# Side-chain replacements in a minibinder against a Streptomyces SH3 domain-containing protein

The target was an SH3 domain-containing protein from Streptomyces.

Target sequence: MKFTKRISAVAATTALLAGLGGTVGATSASAAGPCDRPSVTNNSSAYGYFLGDYHLKTAPAAECGNVASVKKGAKFYVWCAVENYYGHVWVYGRLDGTNTKGWESGDNVSYESGSLKHC

Starting binder sequence: LIIIFIIIFILFSDDDDELLKKLFIIQVKMYNTLKEEYKKYKKKVKERRKKSKGKKHKFSEEAREELTLYKMEQALKEAKAAIQIILILYLLA

Folding the sequences together gives this model.
Amino acid sequence: MKFTKRISAVAATTALLAGLGGTVGATSASAAGPCDRPSVTNNSSAYGYFLGDYHLKTAPAAECGNVASVKKGAKFYVWCAVENYYGHVWVYGRLDGTNTKGWESGDNVSYESGSLKHC
Amino acid sequence: LIIIFIIIFILFSDDDDELLKKLFIIQVKMYNTLKEEYKKYKKKVKERRKKSKGKKHKFSEEAREELTLYKMEQALKEAKAAIQIILILYLLA
């Protein structure tokens, strides 16, 4: 019991520091590099349309690789959103009528309807 | 990280109870401040969405509000967990 209190105190100290560090370090959840791929989940019901001709990207930045070309007016089902390496909003989703998935700048897609969540 | 080492040094000092009490008060004040800011912002978002009904906007604008709410929710969860851990440490001491 006593030695378990000391082990618990050390473990609780680590969790306390993580809790305090989490409050202070909420901004440290950034990606390691601009093309580091965040985990994604389909937790949204949002959709919209591309505002121009763009490319879906492999990661949430314009400098990253291309997945596919998209045309103005194509429908995009958004799964989730992140703040990228540069602090810009990017969304991950699927092109309507395909299984093609990728990242796009939130400035390039109209918001039409639905709930949108963080990835 | 570095905060972990600082708190470990403090816990090895003879001032454990006074430090834990000060940390508790600070964390409770932080939690309450964050909670009030969260409520205000969430209400502001609801009101803005009602006024913007039918207007087109970009995903960046909609996501910004949700990302901000997400950050506030994570900060609230972490502040609550820190309060609980401080209480556990105090009871074990």

All structures and binding effects described here came from computation, and none was measured in an experiment.

## Round 1: F59→I, E66→H and Y70→R

In the starting binder, F59 lay among target residues A46, Y47, V78, V91, G106, V109, S110, Y111 and L116, with its backbone hydrogen-bonded to those of G106 and V109. Further along the binder's third helix, E66 grazed target L116 and K117, and Y70 rested against target H118.

Replacing all three left computed binding about level, and the starting design remained the incumbent, the best design so far. I59 kept the backbone bonds but no longer reached target A46 or Y47. H66 met target K117 and H118, and both H66 and R70 hydrogen-bonded to H118. Gains and losses may have cancelled.

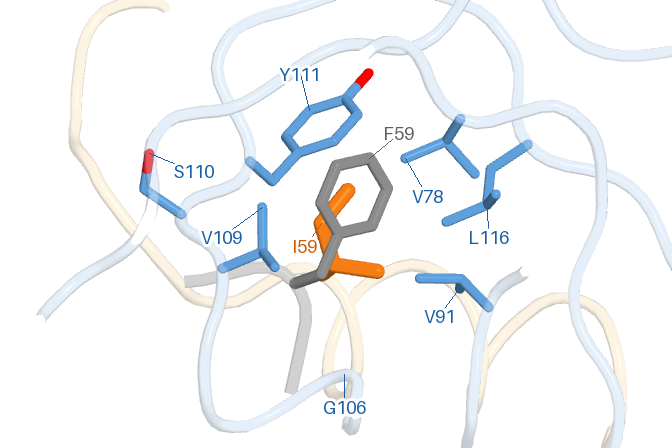
F59→I is shown with the old side chain in gray, the new one in orange and target V78, V91, G106, V109, S110, Y111 and L116 in blue. Throughout, dashed lines are the polar contacts of just the one model drawn; the text follows the consensus of the predictions, so the two can differ.

## Round 2: Y70→R

Binder Y70, the neighbor of target H118, was now replaced alone. Computed binding went down, and the tyrosine was retained. R70 still touched H118, but without the hydrogen bond seen in round 1. An aromatic ring probably offered the histidine a better surface than a flexible, charged chain did.

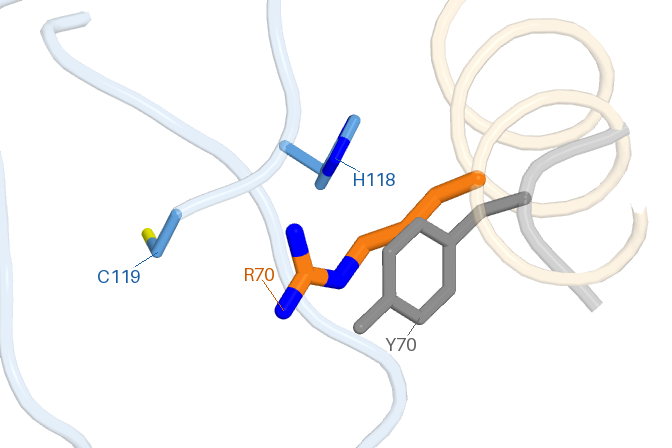
Y70→R is shown beside target H118 and C119.

## Round 3: I4→F

I4, in the binder's first helix, made only glancing contact with target L17. Phenylalanine was predicted to be harmless but no improvement, so the incumbent stood. F4 found no lasting partner on the target, which may explain why its extra bulk mattered little. Elsewhere, the backbone of binder A93 gained a hydrogen bond to target K5.

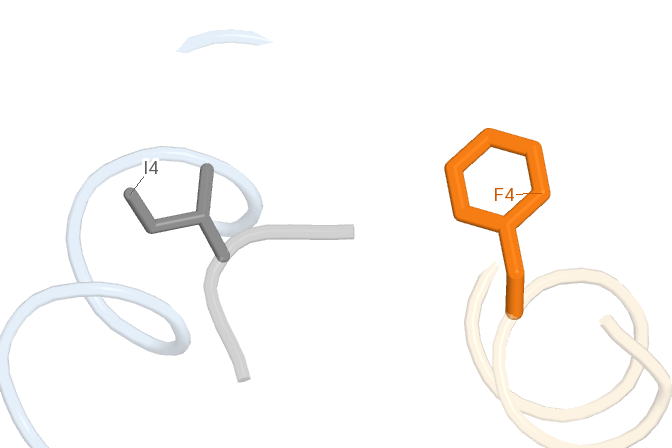
I4→F is shown with the old binder laid onto the new pose and no target residue near enough to draw.

## Round 4: Y70→Q

Glutamine took the place of the binder tyrosine that lay against target H118. The result was a predicted loss, and Y70 stayed. Like arginine, glutamine remained in contact with H118, so simply reaching the histidine was apparently not enough. Both results suggested that the broad, rigid tyrosine ring was useful here.

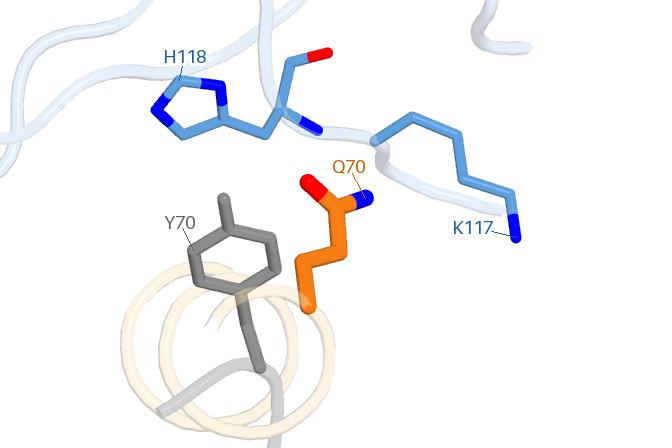
Y70→Q appears with target K117 and H118.

## Round 5: F59→M

Binder F59 occupied the largely nonpolar pocket that included target V78, V91, V109, Y111 and L116. With methionine there, computed binding went up, and this design became the incumbent.

M59 kept the backbone hydrogen bonds to target G106 and V109 and all of the phenylalanine's neighbors except A46. Its contacts alone did not explain the gain. A slender, flexible hydrophobic chain may have fitted the pocket with less strain than a rigid ring.

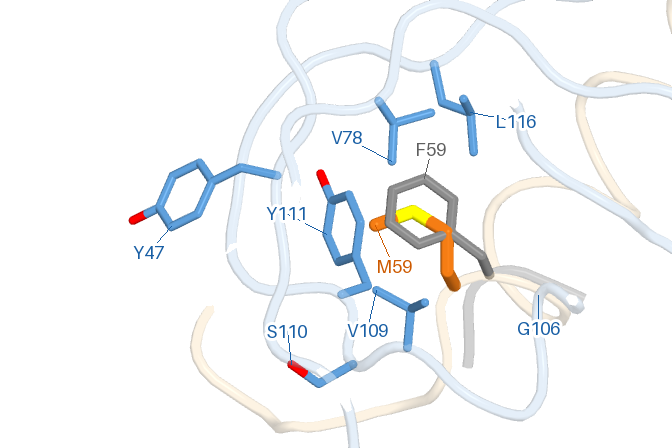
F59→M is shown among target Y47, V78, G106, V109, S110, Y111 and L116.

## Round 6: I85→L

I85, late in the binder's third helix, touched target L20. Leucine made no appreciable difference to predicted binding and was not adopted. L85 touched target L16 instead, so one nonpolar contact seemed to have been traded for another of similar worth.

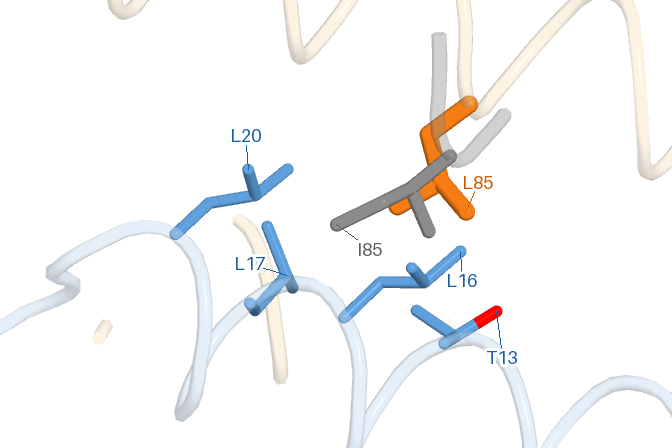
I85→L is drawn with target T13, L16, L17 and L20.

## Round 7: I25→K, E66→H and Y70→R

I25, in the binder's second helix, had no persistent contact with the target. Binder E66 brushed target L116, and Y70 leaned on target H118. The triple variant was expected to be a weaker binder than the incumbent and was dropped.

K25 also lacked a steady partner, while H66 lay against target K117 and H118 and R70 stayed beside H118. The hydrogen bonds to H118 from round 1 were absent. The loss was consistent with that of Y70→R alone, although the other replacements could have contributed.

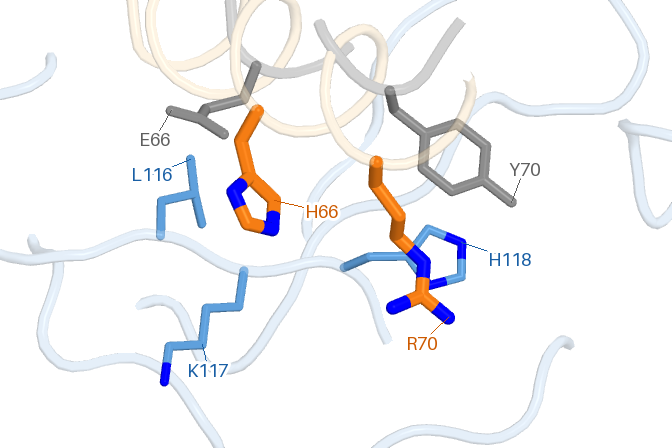
E66→H and Y70→R are shown near target L116, K117 and H118.

## Round 8: L89→T

Near the binder's C-terminus, L89 sat against target A9 and T13. Computed binding held steady with threonine, and the incumbent was unchanged. The smaller, more polar T89 only skimmed those residues, suggesting that the leucine's contacts had contributed little.

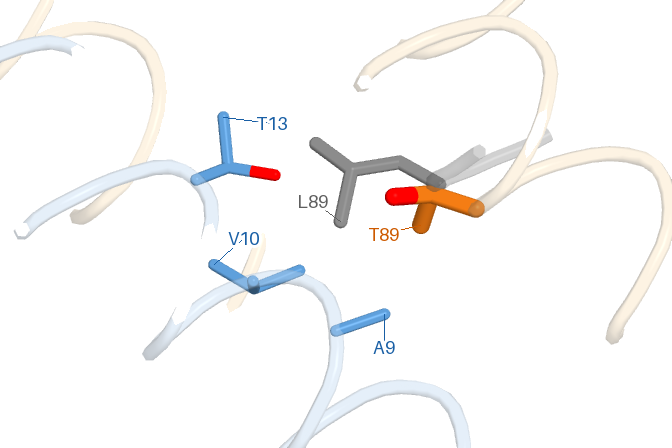
L89→T appears alongside target A9, V10 and T13.

## Round 9: M59→Y

Binder M59 filled the pocket lined by target Y47, V78, V91, G106, V109, S110, Y111 and L116. Tyrosine brought a large predicted loss, so methionine was kept.

Y59 retained those neighbors, reached target A46 and added hydrogen bonds to the backbone of target Y47 and S113. However, the binder shifted, and its E62 and A63 lost contact with target L116. Since phenylalanine had been tolerated, the added hydroxyl was a likely cause. It lengthened a rigid side chain and put a polar group into a greasy site, at a cost that the new hydrogen bonds apparently did not repay.

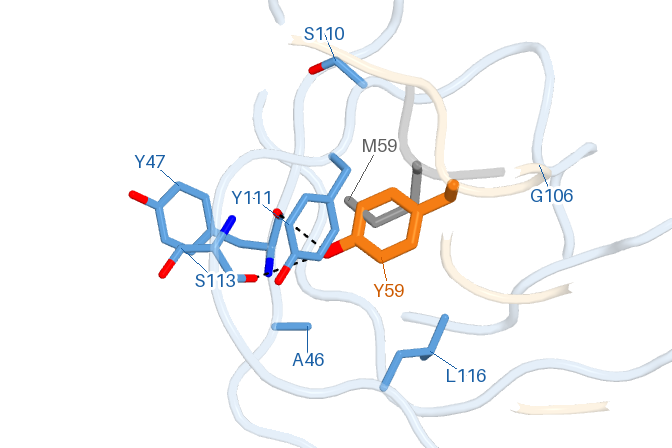
M59→Y is shown among target A46, Y47, G106, S110, Y111, S113 and L116.

## Round 10: S60→A

Binder S60 touched target V89, G106 and D107, hydrogen-bonding to D107 and, backbone to backbone, to G106. Alanine was predicted to be neutral and was not carried forward. The pose moved and the bond to D107 disappeared, but A60 kept the same neighbors and the backbone bond. The serine hydroxyl seemed dispensable, perhaps because water could satisfy the aspartate equally well.

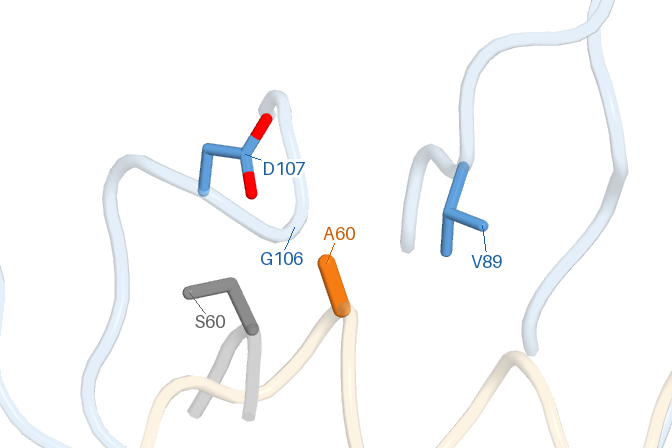
S60→A is drawn beside target V89, G106 and D107.

## Round 11: D16→N, S60→A and L89→T

D16, in the binder's second helix, lightly contacted target K2 and R6. Binder S60 lay against target V89, G106 and D107, and binder L89 against target A9 and T13. Together the replacements produced neither a predicted gain nor a loss, and the incumbent stayed.

N16 grazed only target R6 and T89 only target T13, while A60 again lacked the bond to target D107. Binder I88 picked up a contact with target L16. As in rounds 8 and 10, the interactions given up appeared to be minor.

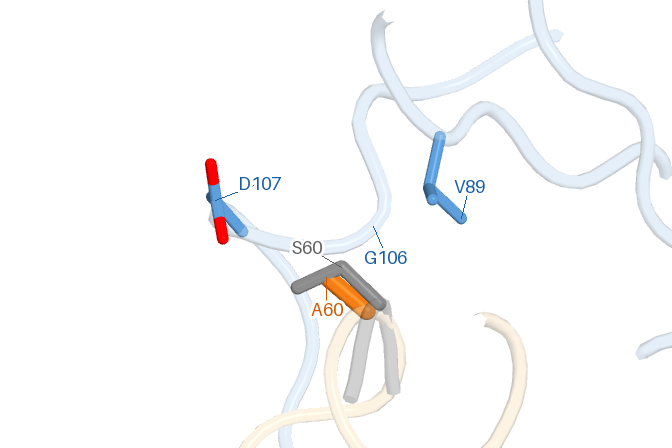
S60→A, one of this round's replacements, is shown with target V89, G106 and D107.

## Round 12: E62→M, E66→W and L67→G

Binder E62 lay against target Y111 and L116, and E66 just reached L116. Binder L67 covered target V82, E83, V89 and H118. Computed binding fell sharply, and none of the replacements was kept.

M62 touched only target Y111, W66 rested on target L116, and G67 had no stable contact. The binder shifted, and its losses included the salt bridge from R64 to target E83 and the packing of H57 against target Y111. Glycine removed a nonpolar side chain and tends to destabilize helices, making it a plausible cause, but its effect was not isolated.

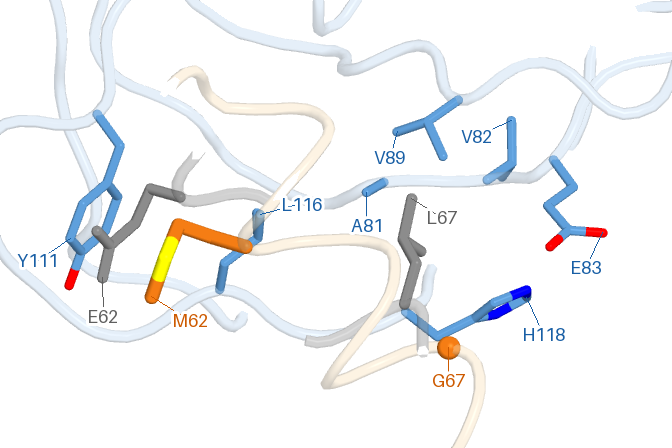
L67→G and E62→M appear with target A81, V82, E83, V89, Y111, L116 and H118.

## Round 13: M59→E

Glutamate replaced binder M59, which had been enclosed by target residues including V78, V91, V109, Y111 and L116. This was predicted to be very harmful, and M59 remained. The binder could not be placed reliably on the target, so no new contacts could be assigned. Glutamate is close to methionine in length, which pointed to the cost of burying a charge among nonpolar residues as the likely problem.

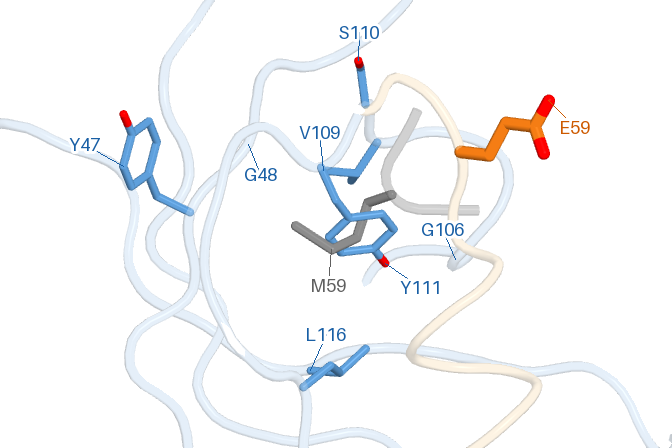
M59→E is drawn with target Y47, G48, G106, V109, S110, Y111 and L116.

## Round 14: L89→P

Binder L89, next to target A9 and T13, was changed to proline. Predicted binding was much the same, and the incumbent stood. In a shifted pose, P89 met target T4, K5 and S8. Binder I6 and I10 reached target T13 and V10, respectively, and binder D16 formed a salt bridge with target R6. That so much could rearrange to so little effect suggested a loose association with the target's N-terminal stretch.

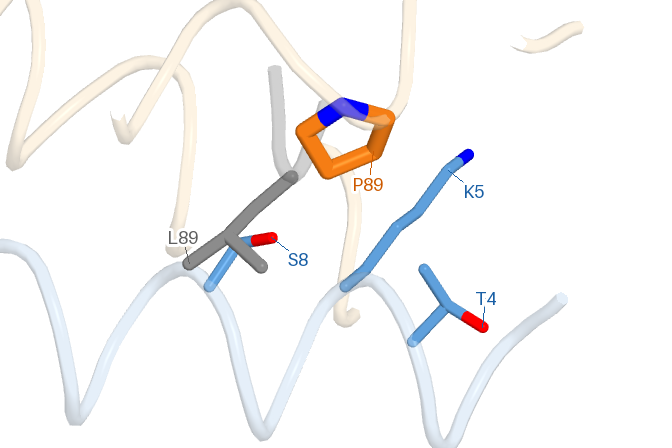
L89→P is shown near target T4, K5 and S8, with the old binder laid onto the new pose.

## Round 15: L11→M

L11, in the binder's first helix, contacted target R6, A9 and V10. Methionine left computed binding essentially unchanged and was not adopted. The pose shifted, M11 exchanged that packing for a backbone hydrogen bond to target R6, and binder I7 met target V10. This region again seemed to have no strongly preferred arrangement.

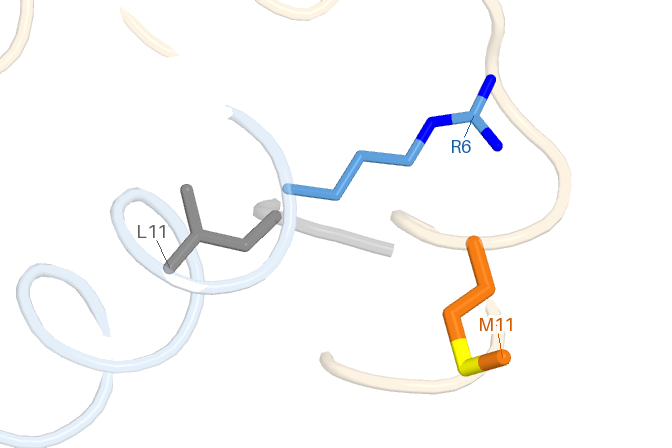
L11→M is shown beside target R6, with the old binder superimposed on the new pose.

## Round 16: K56→R, E62→Y and L67→V

K56, in the loop before the binder's third helix, made only slight contact with target E112 in the incumbent. Binder E62 touched target Y111 and L116, and binder L67 touched target V82, E83, V89 and H118. The combination was expected to be a stronger binder and became the incumbent, carrying M59 with it.

R56 lay against target S110 and formed a salt bridge with E112. Y62 spread over target Y111, S115 and L116 and hydrogen-bonded to the backbone of G114. The smaller V67 kept only target V82 and H118. As the pose adjusted, binder M59, S60 and A63 lost contact with target Y47, V89 and L116, respectively. A closer fit along the target's S110 to L116 loop may have outweighed these losses, but no single replacement could be credited.

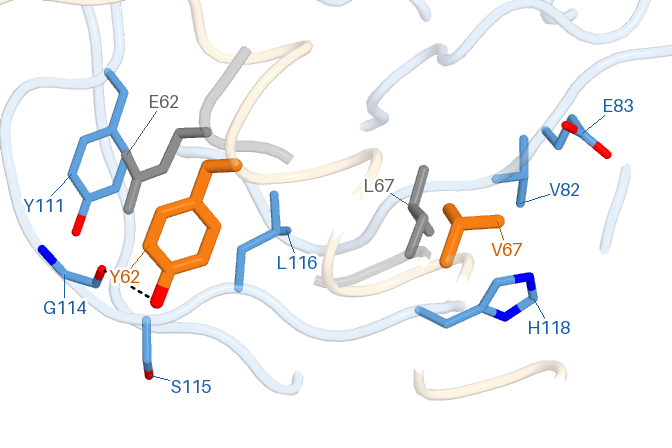
L67→V and E62→Y are drawn with target V82, E83, Y111, G114, S115, L116 and H118.

## Round 17: E66→Y, Y70→H and E78→L

In the new incumbent, binder E66 touched target L116 and formed a salt bridge with K117. Binder Y70 lay against target H118, while binder E78 had no regular partner. Replacing the three caused a large predicted loss, and the incumbent was retained.

Y66 kept target L116 but lost the salt bridge, H70 stayed on target H118, and L78 brushed target A18. The binder moved, and its H57, M59 and V67 lost their packing against target Y111, V91 and V82, respectively. The missing charge pair and the removal of Y70 could both have mattered, though their effects were not separated.

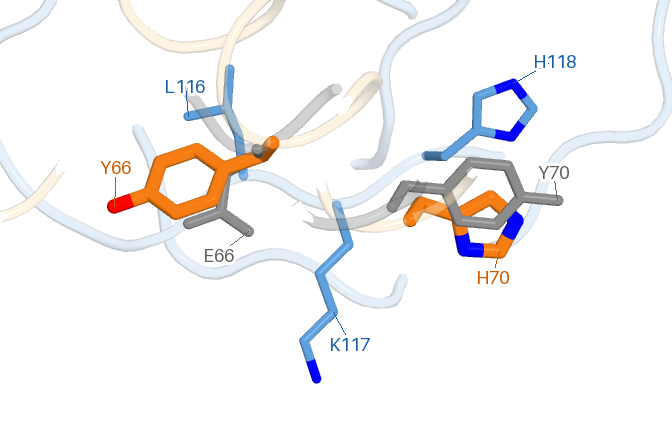
E66→Y and Y70→H appear beside target L116, K117 and H118.

## The final design: K56→R, F59→M, E62→Y and L67→V

The best design overall came from round 16 and included the methionine from round 5. It was predicted to bind far better than the starting design, and its interface was modelled with confidence.

Final binder sequence: LIIIFIIIFILFSDDDDELLKKLFIIQVKMYNTLKEEYKKYKKKVKERRKKSKGKRHKMSEYAREEVTLYKMEQALKEAKAAIQIILILYLLA

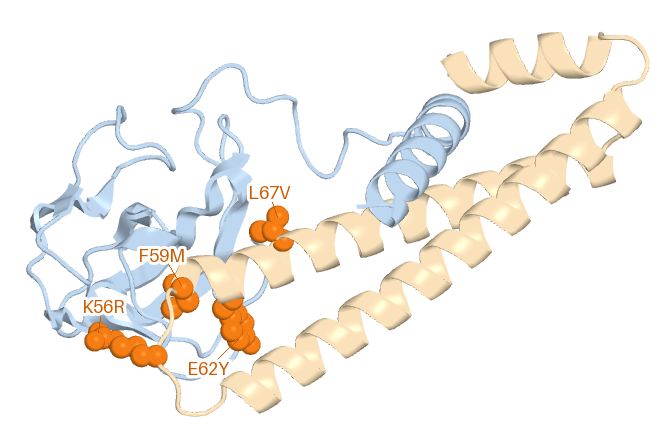
The whole final complex is shown with the target in pale blue, the binder in pale orange and the side chains that differ from the start as orange spheres.

## What the predictions favored for this target

Binder positions 56 to 71 carried the modelled interface. At its center, the predictions favored a flexible, nonpolar methionine at 59, in the pocket formed by target V78, V91, V109, Y111 and L116. Backbone hydrogen bonds from binder H57, M59 and S60 held this segment against target Y111, V109 and G106.

Around that pocket, arginine at 56, tyrosine at 62 and valine at 67 were favored as a set. They supplied a positive charge for target E112, a hydrogen-bonding ring for the loop around target G114, and a small nonpolar group for target V82. Tyrosine was the preferred residue tried at 70, against target H118. The best design also paired binder R64 and K71 with target E83, and binder E66 with target K117, although these salt bridges were never tested singly.

The predictions argued against tyrosine or glutamate at 59 and against arginine or glutamine alone at 70. They also strongly disfavored the combination containing glycine at 67 and the one containing tyrosine at 66 with histidine at 70. The replacements tried at binder positions 4, 11, 16, 60, 85 and 89 made little difference to computed binding.